The target is bacterial D-aminoacyl-tRNA deacylase, an enzyme that removes D-amino acids mistakenly attached to tRNA. The site is an exposed strand near its C-terminus, together with the surrounding surface.

Target sequence: MRAVLQRVSSAAVRVEGAVVGSIQQGILAYIGIAQDDTEADVARIVDKIIHVRIFSDEDGRMNRSLCDVQGSVLAVSQFTLYGDARKGRRPSYHQAADEQHARQLFDDLCRELRERGIHTETGIFQAYMQVQSGNDGPVTILLDSSRAF

The starting minibinder has 93 residues: SDDDNLPEIVINVKKGEVVLSGNKGLLPKDKKMKDKLNSFAYAVAFQLALQAGMSPDQAEKAIDKAAKEFRGMTKEEQEKKFEKAMKEVKAEQ

Structure prediction before any mutation:
Amino acid sequence: MRAVLQRVSSAAVRVEGAVVGSIQQGILAYIGIAQDDTEADVARIVDKIIHVRIFSDEDGRMNRSLCDVQGSVLAVSQFTLYGDARKGRRPSYHQAADEQHARQLFDDLCRELRERGIHTETGIFQAYMQVQSGNDGPVTILLDSSRAF
Amino acid sequence: SDDDNLPEIVINVKKGEVVLSGNKGLLPKDKKMKDKLNSFAYAVAFQLALQAGMSPDQAEKAIDKAAKEFRGMTKEEQEKKFEKAMKEVKAEQ
Repeated sequence: MRAVLQRVSSAAVRVEGAVVGSIQQGILAYIGIAQDDTEADVARIVDKIIHVRIFSDEDGRMNRSLCDVQGSVLAVSQFTLYGDARKGRRPSYHQAADEQHARQLFDDLCRELRERGIHTETGIFQAYMQVQSGNDGPVTILLDSSRAF
Repeated sequence: SDDDNLPEIVINVKKGEVVLSGNKGLLPKDKKMKDKLNSFAYAVAFQLALQAGMSPDQAEKAIDKAAKEFRGMTKEEQEKKFEKAMKEVKAEQ
């Protein structure tokens, strides 16, 4: 399971000009789900989202977690995180999960975040989404639960 | 937990420049692809560069430069660059 985490002061997802999900301070999380992903991969990514120290403390060091700042998550399902686009090549998505598997694990991820007390908003699964975010850095963290970097 | 060992790759994009830091997970271990970012890291960096107002050509050049610099750095140099980038991010707030 791949994730791209962005530290934001605000974020919103628009579909055809309408806001379908929005947060203030927190994490904009793009989630890509692989064919072989399971609930264990969901748990690993959720735990990292909650505990990653990417928010500034009073000394300006990134020592604060999402929970420490009472931040929200805007989760966006993005199968293209498994795109294999190299220079001079067309993207390949052969590692990405099918729609049903991806939707179920994405829903499980959002449910686990909410069960952990995190305000969690989403986009529309597989829609063409426009994402807007407030400048908070930028700080972008890439995760892969398969350790495939 | 085991999740504390997940690879972390930090991408910092400023107007006109891409900076990469973190662990060696950005670079493929495959010798055939030693000159490129992993396709995941490249796609993210490219999208961030476009969002920062770079043209496609500017984004590609900035990413290629950043990947080459990152490849040439030791782990200690990368960690120092990461700390510097995080301090500069704070200063802009």

Nothing here has been tested at the bench: the structures and all effects on binding are a model's predictions.

The binder's first strand pairs with the target's strand through backbone hydrogen bonds to T140 and L142. Its first helix covers a mostly nonpolar target patch that includes V4, L81 and L142, while its third helix reaches target M62 and V139. Each design is built on the best one so far, called the reference, and is compared with it. Replacements are always in the binder.

The first design is L26->I + F40->S. In the starting binder, loop residue L26 grazes target F149, while F40, in the first helix, lies against target R2, V4, L81, L142 and F149. The design is a poorer predicted binder, so the start remains the reference. It cannot be placed reliably on the target, leaving its new contacts unknown. Trading a large ring for a small polar serine is the likelier cause, although the pair does not separate the two effects.

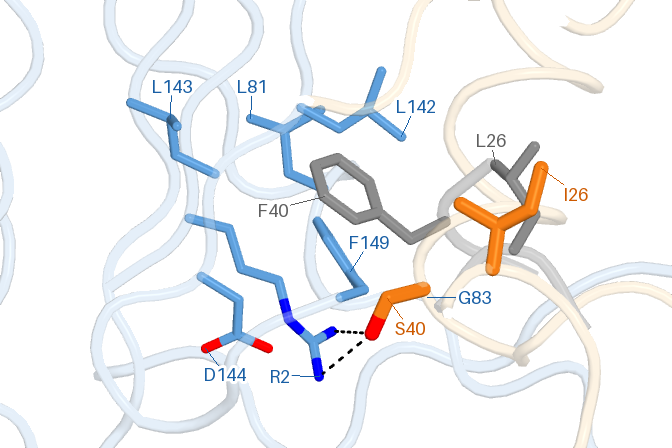
L26->I + F40->S near target R2, L81, L142 and F149, with old side chains in gray, new ones in orange and target residues in blue. The close-ups each come from a single predicted structure, whose polar contacts are dashed; a bond that most other predictions lack is treated as absent in the text.

V44->L alters the next turn of that helix, where valine rests against target V4 and L142. This design is expected to be a weaker binder, and V44 stays. Its position on the target is also uncertain. Since both residues are nonpolar, the trouble is probably shape: the longer leucine may not fit between the helix and the target's sheet.

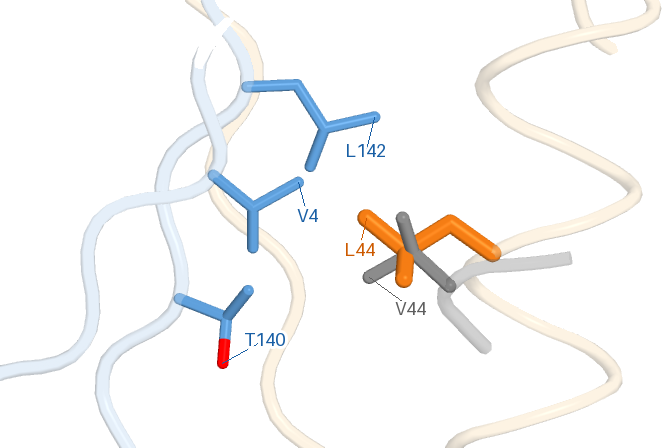
V44->L beside target V4, T140 and L142.

I9->L moves a side-chain branch point in the pairing strand. I9 makes a backbone hydrogen bond with target L142 and has nonpolar contact with both L142 and F149. The result is a better predicted binder and becomes the reference. L9 keeps the backbone bond but gives up those nonpolar contacts. Nearby, binder P7 gains a backbone hydrogen bond with target D144 and binder E8 meets target I141, although a salt bridge from binder E60 to target K87 is lost. Leucine may let the two strands pair over a longer stretch.

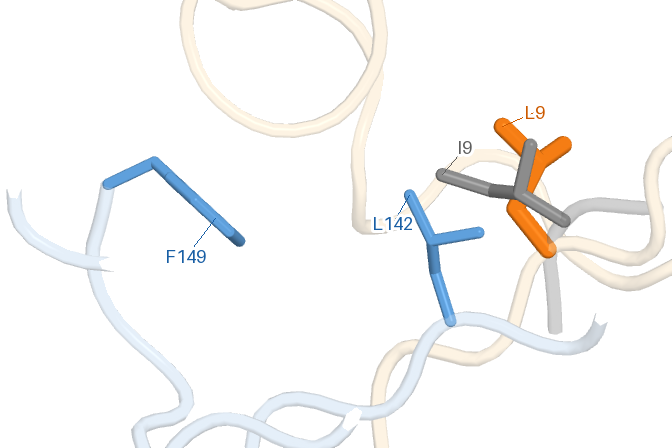
I9->L with target L142 and F149.

L9->W + I11->M changes the strand residues whose backbones bond to target L142 and T140, respectively; I11 also leans on L142. Predicted binding is about the same, and neither replacement is kept. Both backbone bonds survive and M11 still touches L142, while binder P7 loses its hold on target D144. Strand pairing uses main-chain atoms, which may explain why such different side chains are tolerated together.

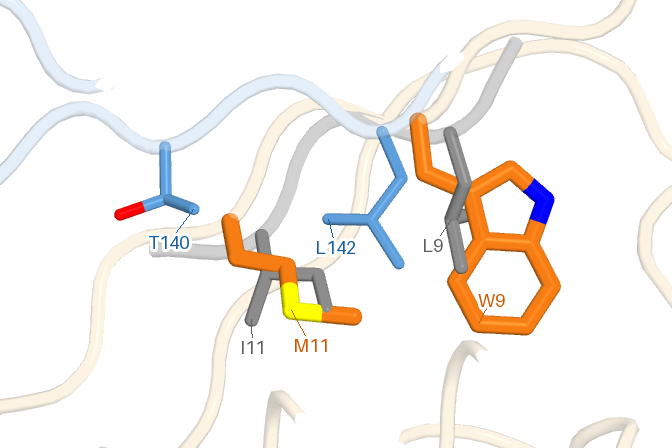
L9->W + I11->M opposite target T140 and L142.

Further along the strand comes N12->L, at an asparagine that hydrogen-bonds to the backbone of target P138. The design is expected to be a stronger binder and is carried forward. Leucine cannot make that bond, and lies against P138 instead. An exposed hydrogen bond competes with water and is often worth little, so covering the nonpolar proline ring may be the better trade.

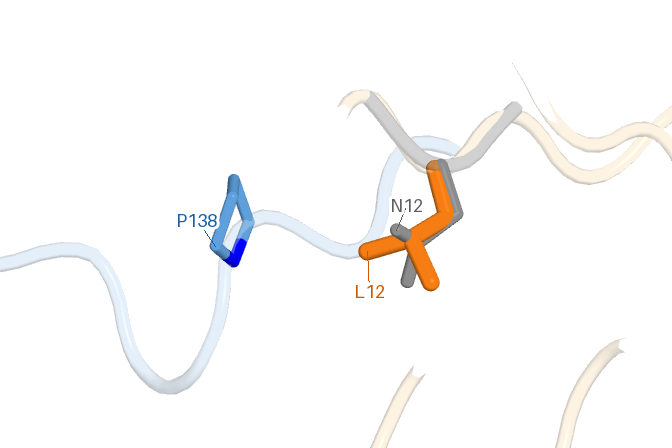
N12->L next to target P138.

L26->F puts a ring in the loop where leucine now contacts target F149. This gives a better predicted binder, and F26 joins the reference. The ring reaches target L142, L143 and D144, while binder N38 loses contact with F149. The larger side chain plausibly fills space beside the target strand that leucine cannot reach.

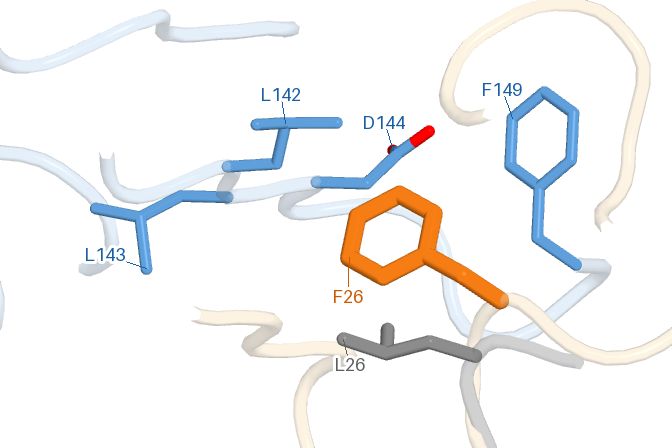
L26->F among target L142, L143, D144 and F149.

L9->H revisits the leucine whose backbone bonds to target L142. The design is a poorer predicted binder, so L9 stays. Histidine keeps the bond, and both it and binder F40 pick up contact with target F149, but binder L6 parts from target R44 and F26 from target D144. Taken with the isoleucine and tryptophan variants, this suggests that position 9 prefers a largely nonpolar side chain with no branch next to the backbone. Touching F149 from here does not in itself make a better design.

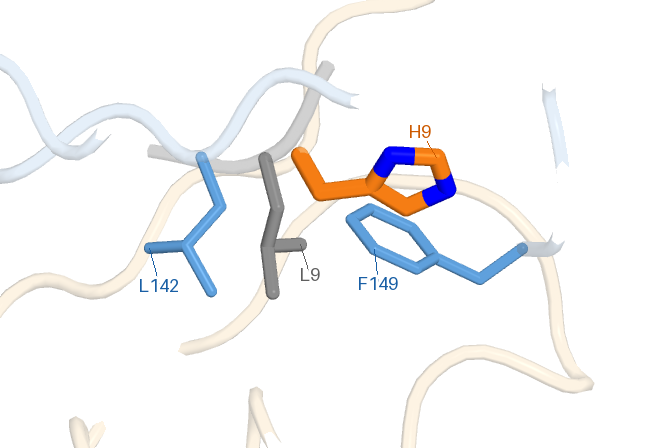
L9->H with target L142 and F149.

F40->E introduces an acid where the ring covers target R2, V4, L81 and L142. It is expected to be a far weaker binder and is set aside. No dependable model of the complex emerges. Glutamate might seem a partner for R2, but the rest of the patch is nonpolar, and burying a charge there is probably costly. The earlier serine design is consistent with a need for nonpolar bulk.

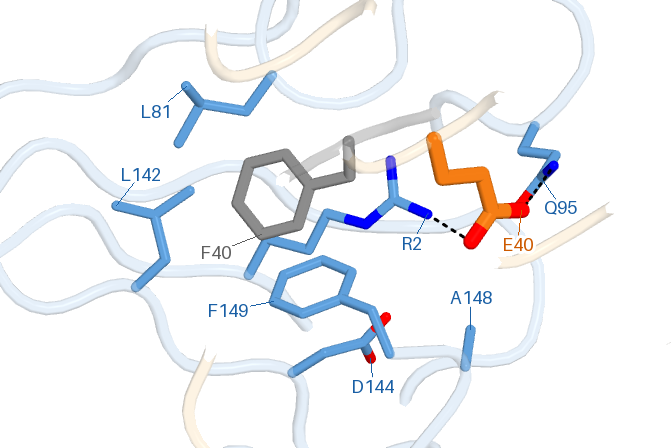
F40->E surrounded by target R2, L81, L142 and F149.

V10->A + V89->A shortens two valines. Strand residue V10 touches target I141, while V89, in the third helix, has no consistent partner in the reference. The pair makes a better predicted binder, and both are kept. A10 only brushes target T140 and I141, whereas A89 settles against target P138. Binder P7 also regains target F149, and binder M86 regains target M62. Smaller side chains may allow closer seating, and alanine suits a helix better than valine does, but neither replacement can be credited alone.

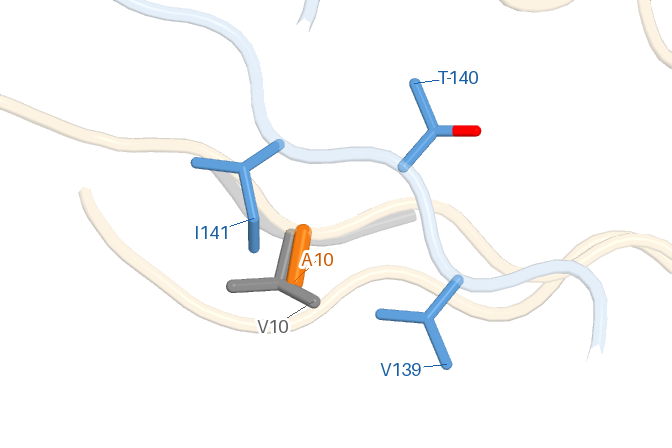
V10->A alongside target V139, T140 and I141.

M33->D + S39->G + M86->E spans three regions. Loop residue M33 has no lasting target contact, S39 in the first helix touches target R86, and binder M86 in the third helix lies on target M62 and V139. This design is expected to be a stronger binder and becomes the reference. D33 and G39 only skim target R86. Binder E86 still touches M62 and forms a salt bridge with target R7. Binder K90 gains a hydrogen bond to target S56 and a salt bridge with target D136, though it comes close to the like-charged R7, and binder E8 sits less closely against target K48. The new polar network is a plausible source of the gain, but the other two replacements may contribute.

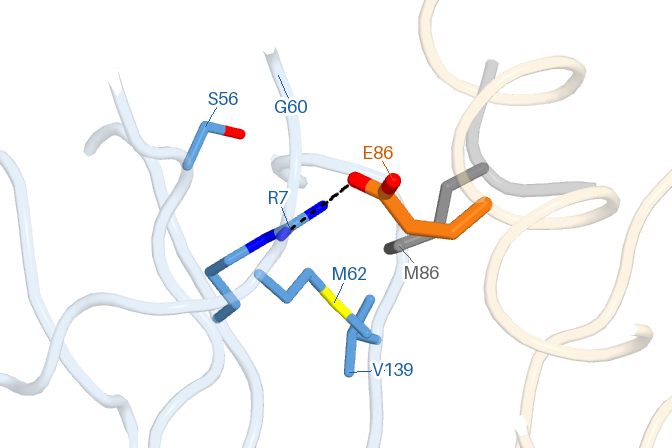
M86->E with target R7, S56, M62 and V139.

E86->D + K90->R keeps both charges but reshapes the residues that bridge to target R7 and D136. Predicted binding is essentially unchanged, and the reference stands. D86 retains the contacts with R7 and M62. R90 still bonds to S56 but exchanges the D136 bridge for a hydrogen bond to the backbone of target G60. Elsewhere, binder E83 meets target R61, and binder N5 loses a backbone hydrogen bond to target R147. These gains and losses may roughly cancel.

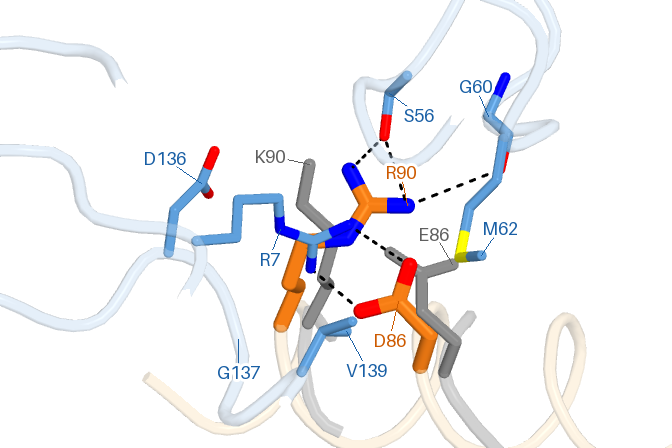
E86->D + K90->R near target R7, S56, G60, M62 and D136.

F26->Y adds a hydroxyl to the ring, which now sits against target L142 and F149. The design is neither a better nor a poorer predicted binder, so F26 remains. Tyrosine keeps both contacts and hydrogen-bonds to the backbone of target L142 and D144, while the bond from binder N5 to target R147 goes. The new bonds may only repay the cost of taking the hydroxyl out of water.

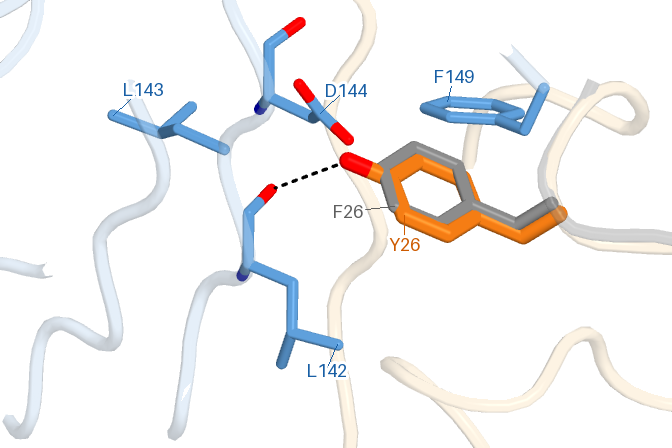
F26->Y beside target L142, L143, D144 and F149.

F26->L returns the same position, with its contacts to target L142 and F149, to the starting residue. A poorer predicted binder results, and the ring is retained. Leucine finds no stable contact with the target, and the N5 bond is again lost. Because the tyrosine design loses that bond without a penalty, the missing ring is the likelier explanation.

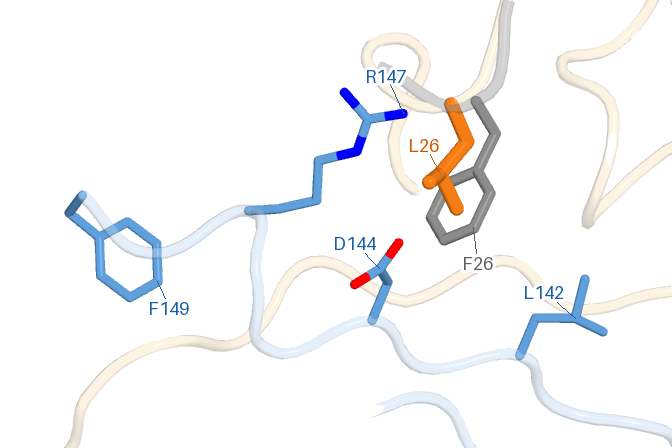
F26->L with target L142, D144, R147 and F149.

D35->N removes the charge from a loop residue that has no regular contact with the target. Binding is expected to stay about the same, and the replacement is not kept. N35 makes only glancing contact with target R86, so the position is probably too peripheral for this change to matter.

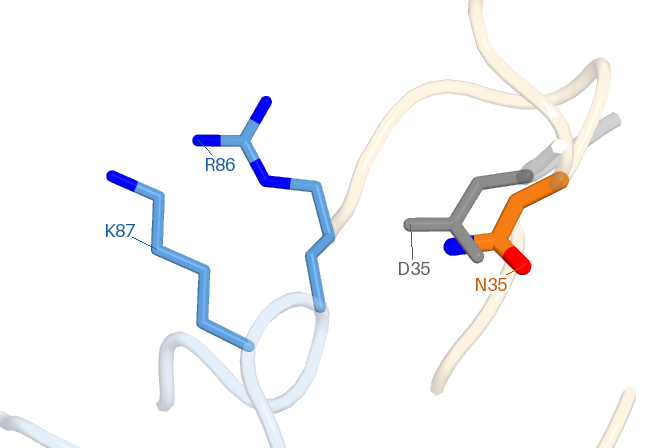
D35->N near target R86 and K87.

L6->F + E86->R enlarges one side chain and reverses the charge of another. Loop residue L6 nestles among target I45, K48, L143 and S145, while E86 bridges to target R7 and touches M62. The design is expected to be a weaker binder and is dropped. F6 adds contacts with target R44 and D144. Binder R86 touches target M62 and V139 and bonds to the backbone of G60, but the R7 bridge is gone, as are the links from binder K90 to S56 and D136. Disrupting that network probably outweighs the added contacts, although F6 could share the blame.

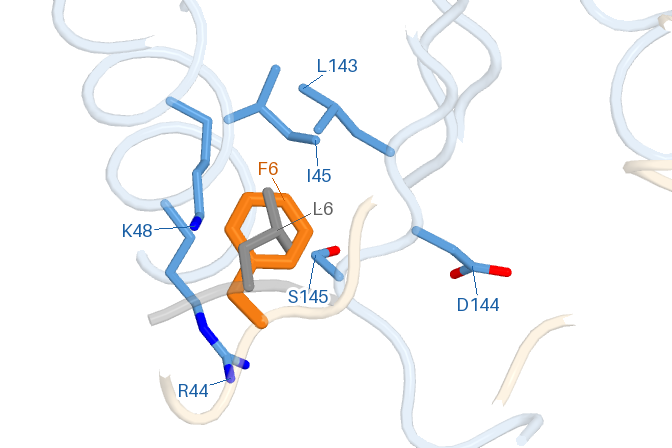
L6->F among target R44, I45, K48, L143, D144 and S145.

The best design overall carries I9->L + V10->A + N12->L + L26->F + M33->D + S39->G + M86->E + V89->A. It is a far better predicted binder than the start, and its interface is modelled with confidence.

Its sequence: SDDDNLPELAILVKKGEVVLSGNKGFLPKDKKDKDKLNGFAYAVAFQLALQAGMSPDQAEKAIDKAAKEFRGMTKEEQEKKFEKAEKEAKAEQ

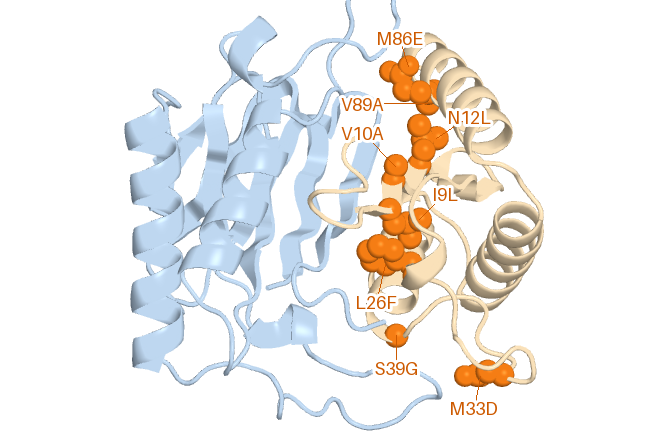
The whole final complex, with the target in pale blue, the binder in pale orange and side chains that differ from the start as orange spheres.

For this target, the predictions favor a binder that pairs a strand with target T140 and L142 through the backbone of positions 11 and 9. Leucine suits position 9 better than isoleucine or histidine, and position 12 better than asparagine. The nonpolar surface around target V4, L81, L142 and F149 is best covered by phenylalanine at binder position 40, a compact valine at 44 and an aromatic ring at 26. At the polar edge, the predictions favor an acid at 86 facing target R7 and a basic residue at 90 near target S56 and D136. Alanines at 10 and 89 are also favored, although the evidence for these four positions comes only from combined replacements. The choices to avoid are a polar or charged residue at 40, leucine at 44 or 26 and, probably, a positive charge at 86.